# Fitting a nanobody to a helix-turn-helix surface

How do you cover greasy side chains without stranding the charges beside them? This site mixes aromatic and aliphatic residues with lysines and acids, across helices and loops. It belongs to the target, a SarA/SarZ/Rot-like helix-turn-helix transcriptional regulator from Mammaliicoccus sciuri, and the sequence shown may be just one domain.

Target: MKVEEFIEYELHRKIFLTPIKDNYQLTRDELLLLGIFQKFDYINEVYLTDFIYLANKYQLHYTKPLKSLASKNFFKKKRLIEDERTVILYDINYRKINDIFNHINSEIFN

Starting nanobody (VHH): QVQLVESGGGLVQAGGSLRLSCAASGSTFSDEPIGWYRQAPGKQRELVAAIFVSGNTNYADSVKGRFTLSRDNAKNTVYLQMNSLKPEDTAVYYCNVLFGDDYWGQGTQVTVSS

The two are predicted to dock like this:
């Protein structure tokens, strides 16, 4: 990708983000975090610290969008019985995530 | 880019054990979460286990309790200990960086006979 193509994408990214927000009620930050979930590929229990490690590696905002995604039933949180400081993301709705990404690819990105 | 080489596969009877190795070159190995994937004929490649820099491990439900992932940073190697193997575990096994490029090694064949 040439730098001019990157600049053109950045100047016009609303073409993609507006219909995603309108059709799925997902912000850019939420969509990016759903991409992180996909990398765990149907693993049902994910350590919050591992998820945050990946989010931080890519300099993603995660606190508010992760809370928002939980309220939208994309996943649940629990603390380990043996160590309450350890938080596990579980019941991750991979089918919902994958269905949304497939619809975005076919309906918005073509 | 980190080069990853899989080894340790073979033919084993159901209920048996194998230990797979994922050997890497370069210092970036210790900074990256490593995943073991498998692909059976005619099926999509699936993530079965992942290990993070912290030592945290994550497993697919189909292998949880039977497979154990460990890391030896001094040897730049990740190990997948596979116990209580089932015919359904028969596949080519690959290791890769979780967020890496689409570079896949030759993999290592695991065949579990009944």
């Amino acid at each position: 990708m040439k730098v001019e193509e990157f600049i053109e994408y950045e100047l016009h990214r609303k073409i993609f983000l507006t219909p995603i927000k309108d059709n799925y009620q997902l912000t850019r930050d939420e969509l990016l975090l759903l991409g992180i979930f996909q990398k765990f590929d149907y693993i049902n229990e994910v350590y919050l610290t591992d998820f945050i490690y990946l989010a931080n590696k890519y300099q993603l905002h995660y606190t508010k969008p992760l809370k928002s995604l939980a309220s939208k039933n994309f996943f649940k949180k629990k603390r380990l019985i043996e160590d309450e400081r350890t938080v596990i993301l579980y019941d991750i709705n991979y089918r919902k995530i994958n269905d949304i990404f497939n619809h975005i690819n076919s309906e918005i990105f073509n | 880019q980190v080069q990853l080489v899989e080894s340790g596969g073979g033919l084993v009877q159901a209920g048996g054990s194998l230990r797979l190795s994922c050997a890497a070159s370069g210092s970036t190995f210790s900074d990256e979460p490593i995943g073991w994937y498998r692909q059976a004929p005619g099926k999509q490649r699936e993530l079965v286990a992942a290990i993070f820099v912290s030592g945290n491990t994550n497993y697919a439900d189909s292998v949880k309790g039977r497979f154990t992932l460990s890391r030896d940073n001094a040897k730049n190697t990740v190990y997948l200990q596979m116990n209580s193997l089932k015919p359904e575990d028969t596949a080519v096994y690959y290791c890769n960086v979780l967020f890496g490029d689409d570079y896949w090694g030759q993999g290592t064949q695991v065949t579990v006979s009944s």

All structures and binding outcomes here are computational estimates, and none has been measured. Numbering runs sequentially along each chain, without an antibody scheme. Each variant is built on and compared with the parent sequence, meaning the best design so far.

## 1. Position 52

Is F to Y at position 52 an improvement or a regression? A predicted regression. In CDR2, F52 nestles against target F40, D50, Y53 and L54. Tyrosine adds only a hydroxyl, yet the variant cannot be placed reliably on the target. This partly greasy spot may accommodate the extra polar group poorly.

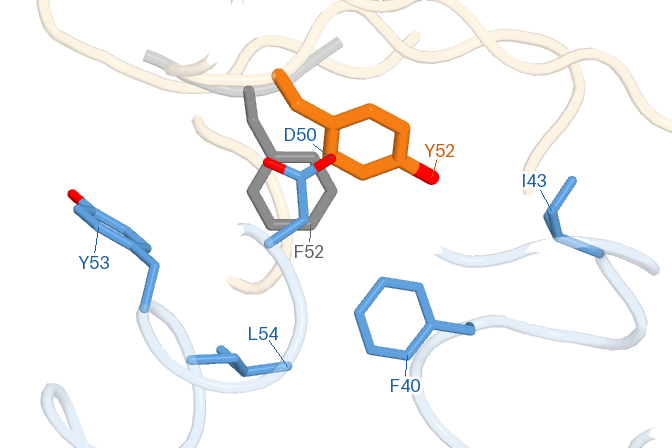
F to Y at position 52 near target F40, D50, Y53 and L54, with the old side chain gray, the new one orange and target residues blue. In every panel, a dashed line is a polar contact in that particular model; a bond that most other predictions lack is treated as absent in the text.

## 2. Positions 52, 54 and 99

Are F to R at position 52, S to L at 54 and F to T at 99 tolerated? No, predicted affinity drops, and no dependable complex emerges. Binder S54 only grazes target D50, whereas F99 in CDR3 rests against target K39 and L54. Losing two contacting rings is a plausible cause, though no swap is isolated.

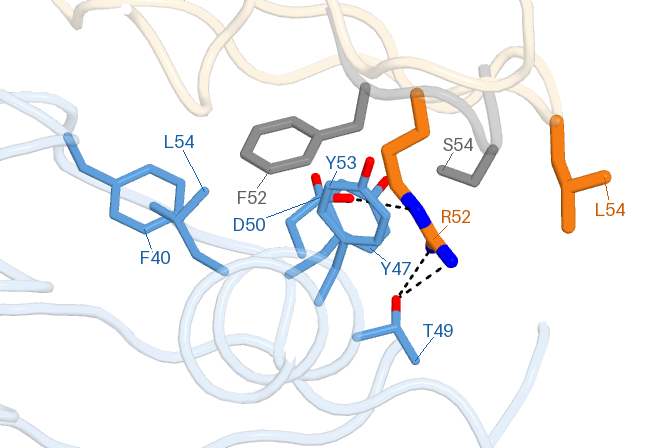
F to R at position 52 and S to L at 54, near target F40, D50, Y53 and L54.

## 3. Positions 32, 52 and 59

Should you prioritize E to R at position 32, F to L at 52 and Y to G at 59? No, modelled binding falls, and the pose is uncertain. E32 in CDR1 forms a salt bridge with target K57, which arginine could repel. The other swaps remove the F52 ring and a light touch on target I43, so blame may be shared.

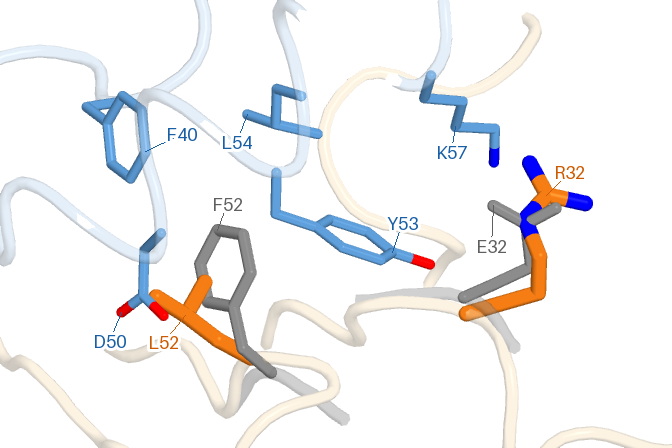
F to L at position 52 and E to R at 32, laid onto the parent's pose near target F40, L54 and K57.

## 4. Positions 33 and 53

Do P to A at position 33 and V to L at 53 help or hurt? Neither; predicted binding is on par, and the parent sequence stays. Both original residues, in CDR1 and CDR2 respectively, lean on target Y53, while their replacements only brush it. These contacts apparently can loosen at little cost.

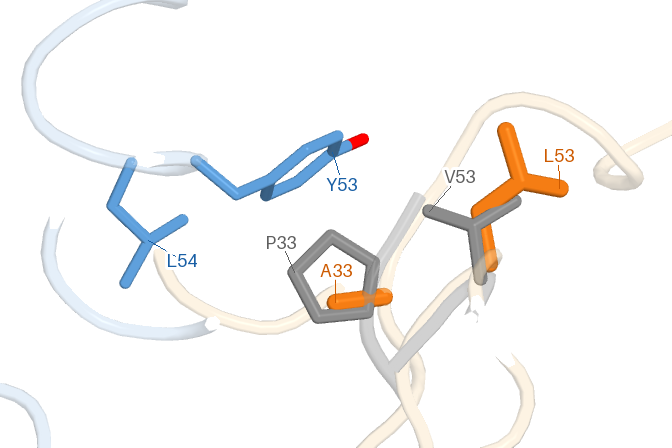
P to A at position 33 and V to L at 53, near target Y53 and L54.

## 5. Positions 32, 33 and 56

Can the binder take E to M at position 32, P to L at 33 and N to F at 56 without losing affinity? No, a loss is predicted, with no trustworthy pose. N56 in CDR2 lies against target Y47 and hydrogen-bonds to target T49 and D50. Phenylalanine's side chain cannot make those bonds, nor can methionine keep the salt bridge to target K57. Either might matter.

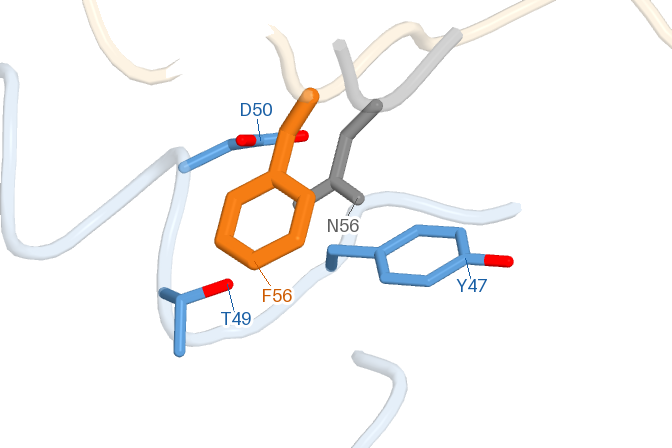
N to F at position 56, near target Y47, T49 and D50.

## 6. Position 59

Does Y to H at position 59 deserve priority? Not particularly; computed binding is about the same, and the swap is not kept. Either ring at this CDR2 position only skims target I43, suggesting a peripheral role.

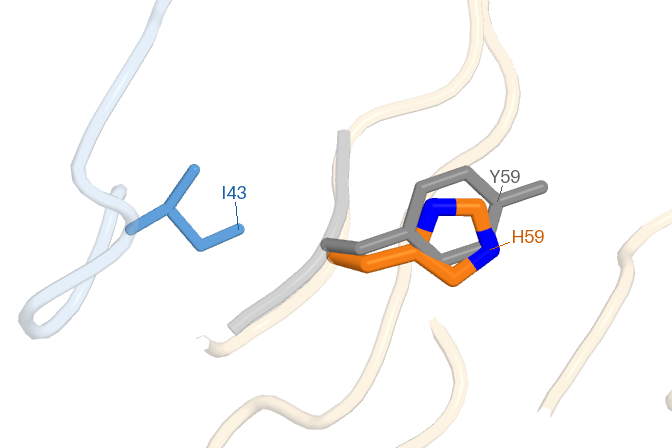
Y to H at position 59, near target I43.

## 7. Position 50

Is A to M at position 50 a step forward or back? Forward, by prediction, and the variant becomes the parent sequence. A50 in CDR2 makes no steady contact, but methionine reaches target F40. Its long, flexible, nonpolar side chain probably fills space beside that ring.

Elsewhere, binder D31 gains a salt bridge to target K57, and binder P33 meets target L54. Binder N58 loses its hydrogen bond to target D50, binder D61 its packing against target N44, and binder K64 its salt bridge to target E45.

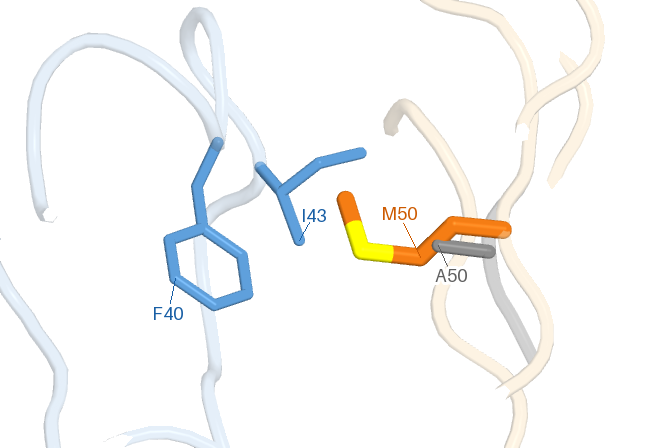
A to M at position 50, near target F40 and I43.

## 8. Positions 31, 52 and 98

Does affinity survive D to N at position 31, F to D at 52 and L to I at 98? No, it is predicted to fall sharply, and placement becomes unreliable. Aspartate at 52 would bring a charge beside target F40, L54 and the already negative D50, a likely mismatch. Binder D31 also loses its charge, while L98 in CDR3 has only faint contacts with target K39 and L54 at stake.

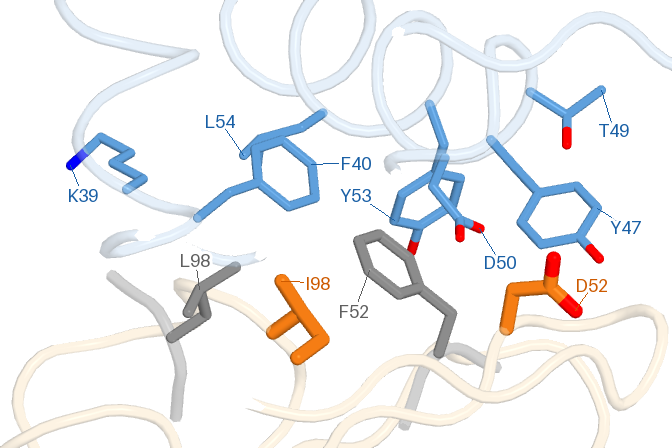
F to D at position 52 and L to I at 98, near target K39, F40, D50 and L54.

## 9. Positions 31 and 56

Is a variant with D to N at position 31 and N to D at 56 worth making? No, expected binding is far weaker, with no settled pose. The first swap neutralizes a partner of target K57, and the second sets an acid next to target D50. Both look electrostatically unfavorable, but their effects cannot be separated.

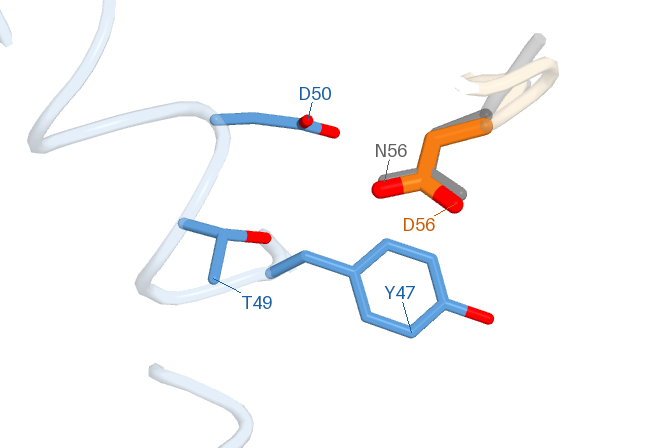
N to D at position 56, near target Y47, T49 and D50.

## 10. Positions 56 and 58

Do N to L at position 56 and N to D at 58 improve or weaken binding? They weaken it greatly in the prediction, leaving the geometry unresolved. Leucine's side chain cannot hydrogen-bond to target D50. N58 in CDR2 sits against target I43, and an acid there may also be repelled by nearby target E45 and D50.

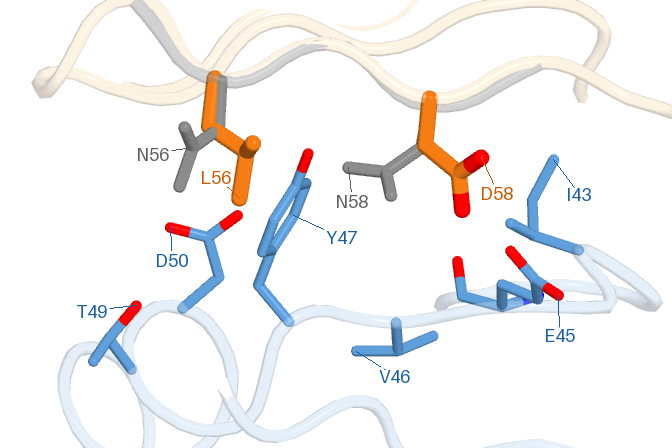
N to L at position 56 and N to D at 58, laid onto the parent's pose near target I43, E45, Y47 and D50.

## 11. Position 31

Is D to V at position 31 tolerated? No, computed affinity falls steeply, and no convincing complex forms. In the parent sequence, this CDR1 aspartate hydrogen-bonds to target Y53, partly through backbone, and pairs with target K57. Valine has neither charge nor a polar side chain, which may explain the loss; its branching could also disturb the loop.

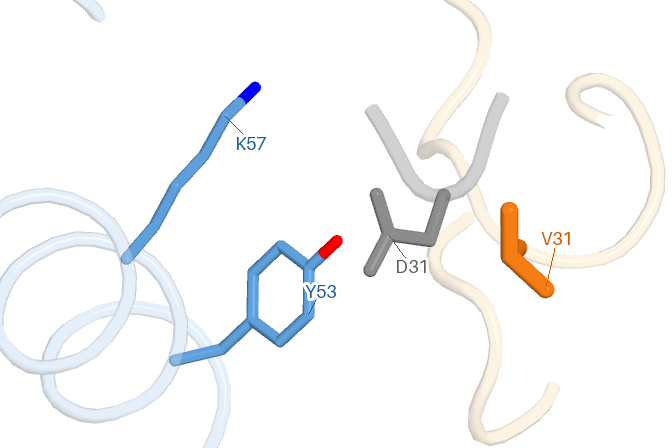
D to V at position 31, near target Y53 and K57.

## 12. Positions 58 and 99

Should you favor N to D at position 58 with F to S at 99? No, predicted binding is much poorer, and the arrangement is uncertain. In this parent sequence, F99 spans target I36, K39, L54 and Y58, a surface too broad for a small, polar serine. The new acid near target I43 may contribute as well.

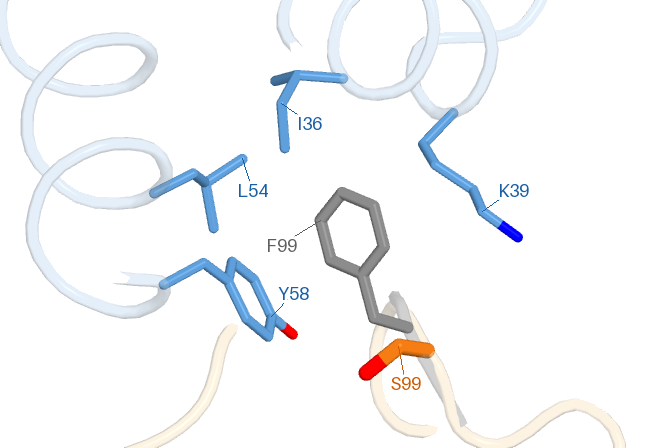
F to S at position 99, laid onto the parent's pose near target I36, K39, L54 and Y58.

## 13. Positions 33, 34 and 53

Are P to V at position 33, I to V at 34 and V to P at 53 a gain or a setback? A predicted gain, and all three are carried forward. Position 33 shifts from target L54 to target Y53, and binder P53 settles against that same ring, which valine had only grazed. Position 34 has no lasting target contact either way.

Binder M50 now reaches target I43, and binder N58 regains its hydrogen bond to target D50. Binder D31 trades its salt bridge with target K57 for a backbone hydrogen bond, while binder F99 loses target I36 and K39. Moving a rigid proline from one loop to another may reseat the interface, but no single swap can be credited.

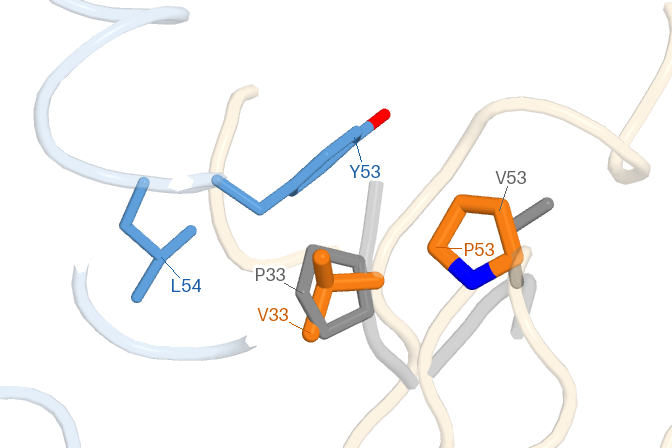
P to V at position 33 and V to P at 53, near target Y53 and L54.

## 14. Positions 57 and 58

Are T to A at position 57 and N to A at 58 tolerated? Yes, and predicted affinity improves greatly, so both join the parent sequence. These CDR2 residues themselves touch less. Position 57 gives up a glancing contact with target Y47, and position 58 loses its hydrogen bond to target D50, now just skimming target I43 and E45.

Binder V33 and F52 leave target Y53 and gain target L54 and V46, respectively. Binder S54 gains a hydrogen bond to target D50, and binder L98 loses target L54. Smaller side chains may let their neighbors fit better, though the two swaps are not tested apart.

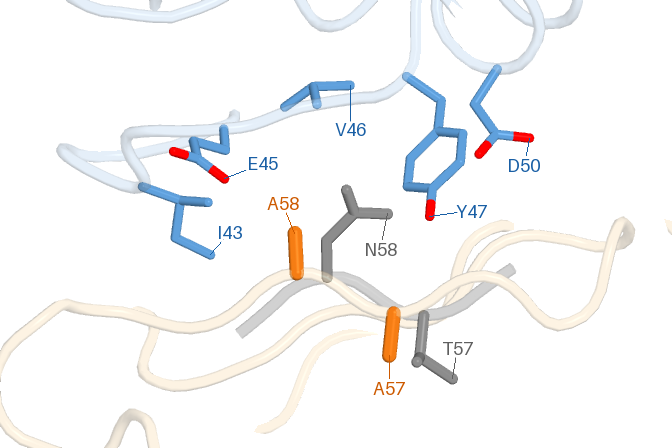
T to A at position 57 and N to A at 58, near target I43, E45, Y47 and D50.

## 15. Positions 33 and 99

Should V to I at position 33 with F to L at 99 be a priority? No, modelled binding drops heavily. Binder I33 keeps target L54 and adds target Y53. Binder L99 holds target L54 and Y58 and adds K57, but no longer reaches target I36 or K39.

Although binder L98 gains target L54, binder D31 and E32 lose their bonds to target K57, and binder F52 loses target V46. The new packing seemingly fails to repay these losses.

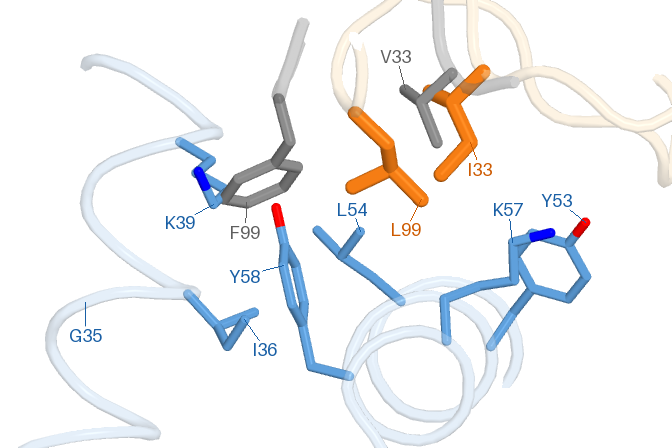
F to L at position 99 and V to I at 33, near target I36, K39, Y53, L54, K57 and Y58.

## 16. Position 33

Is V to M at position 33 an improvement or a regression? A computed regression. Methionine keeps target L54 and reaches target F40, but binder L98 loses that ring, and binder D31 loses its backbone hydrogen bond to target Y53. The longer side chain may displace useful neighbors.

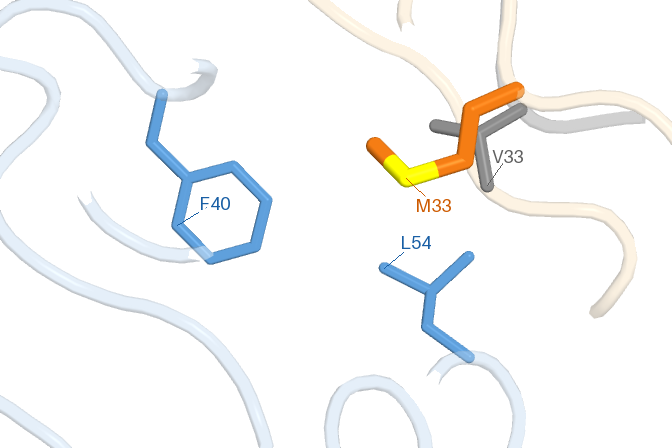
V to M at position 33, near target F40 and L54.

## 17. Positions 32 and 59

Can the binder accept E to D at position 32 and Y to F at 59? Yes, with predicted affinity about unchanged, so the parent sequence stays. The shorter acid still pairs with target K57, and either ring at 59 lightly touches target I43 and N44. Binder F99 loses target L54 without evident cost.

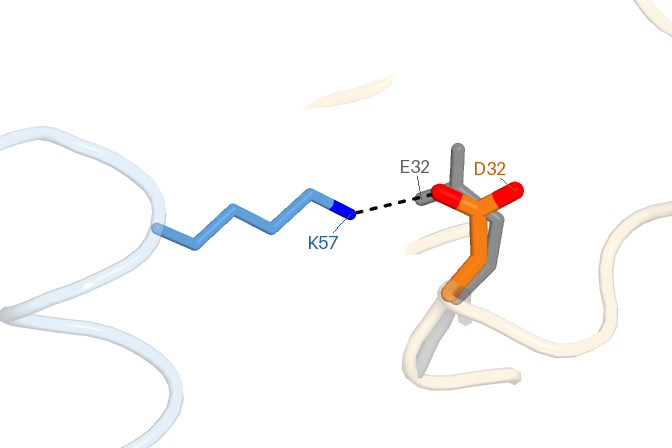
E to D at position 32, near target K57.

## 18. Positions 31 and 52

Would you pick D to L at position 31 with F to Y at 52 for production? No, expected binding is far worse, and no reliable pose appears. In the parent sequence, D31 makes backbone hydrogen bonds with target Y53 and K57, while F52 contacts target F40, V46, D50 and L54. Variants 1 and 11 suggest that both swaps could hurt.

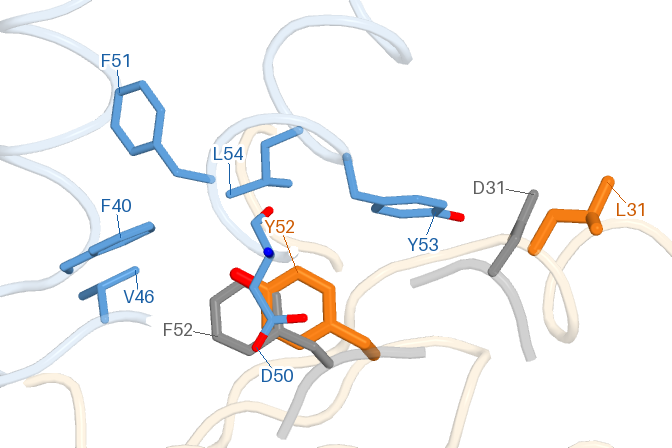
F to Y at position 52 and D to L at 31, near target F40, V46, D50, Y53 and L54.

## 19. Position 56

Does N to M at position 56 help or hurt? It hurts predicted binding. Methionine keeps the contact with target Y47 but loses the hydrogen bond to target D50, suggesting that packing alone is not enough here.

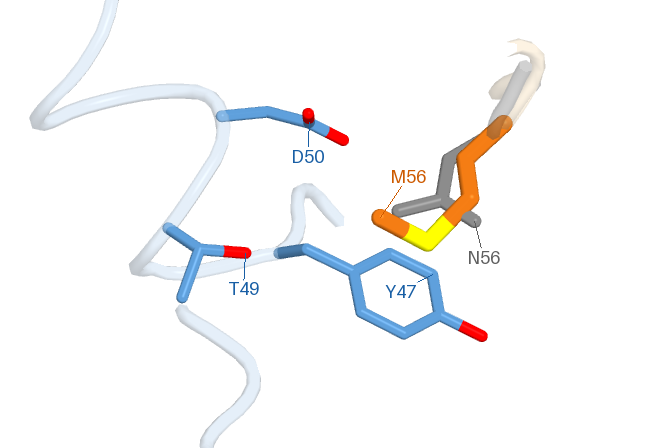
N to M at position 56, near target Y47, T49 and D50.

## What this target wants

The best design is variant 14, predicted to bind far better than the start. It carries V33, V34, M50, P53, A57 and A58, and its interface is modelled with confidence.

Final sequence: QVQLVESGGGLVQAGGSLRLSCAASGSTFSDEVVGWYRQAPGKQRELVAMIFPSGNAAYADSVKGRFTLSRDNAKNTVYLQMNSLKPEDTAVYYCNVLFGDDYWGQGTQVTVSS

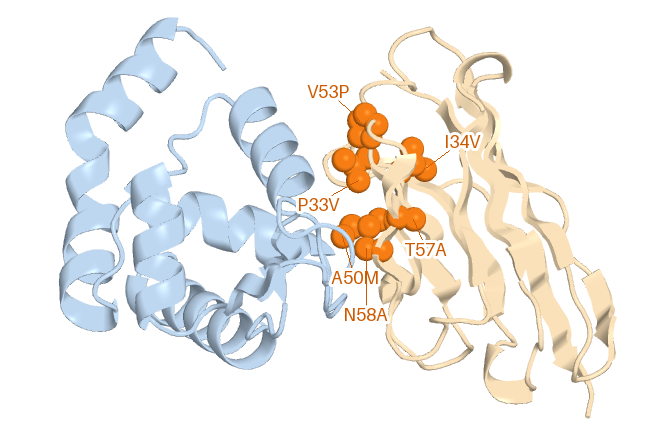
The final complex, with the target pale blue, the binder pale orange and side chains that differ from the start as orange spheres.

The predictions favor a nonpolar center over target F40, I43 and L54. On the binder, that means methionine at 50 and phenylalanine at 52, supported by framework L47 and CDR3 L98. Every variant replacing F52 fares worse, even with tyrosine alone. Binder F99 extends the cover to target I36, K39 and Y58, although its replacements are tested only alongside other swaps.

Around that center, they favor polar partners: binder S54 and N56 for target D50, framework D61 for target N44, and an acid of either length at 32 for target K57. Aspartate is also favored at 31, though its final backbone bonds do not fully explain why.

For shape, the predictions favor binder V33, V34 and P53 as a group, and alanines at 57 and 58 as a pair, while position 59 accepts other rings. They disfavor methionine at 33, nonpolar side chains at 31 or 56 and, on evidence from combined swaps, new acids at 52, 56 or 58 near target D50. An added contact seems to help only when the surrounding interface can accommodate it.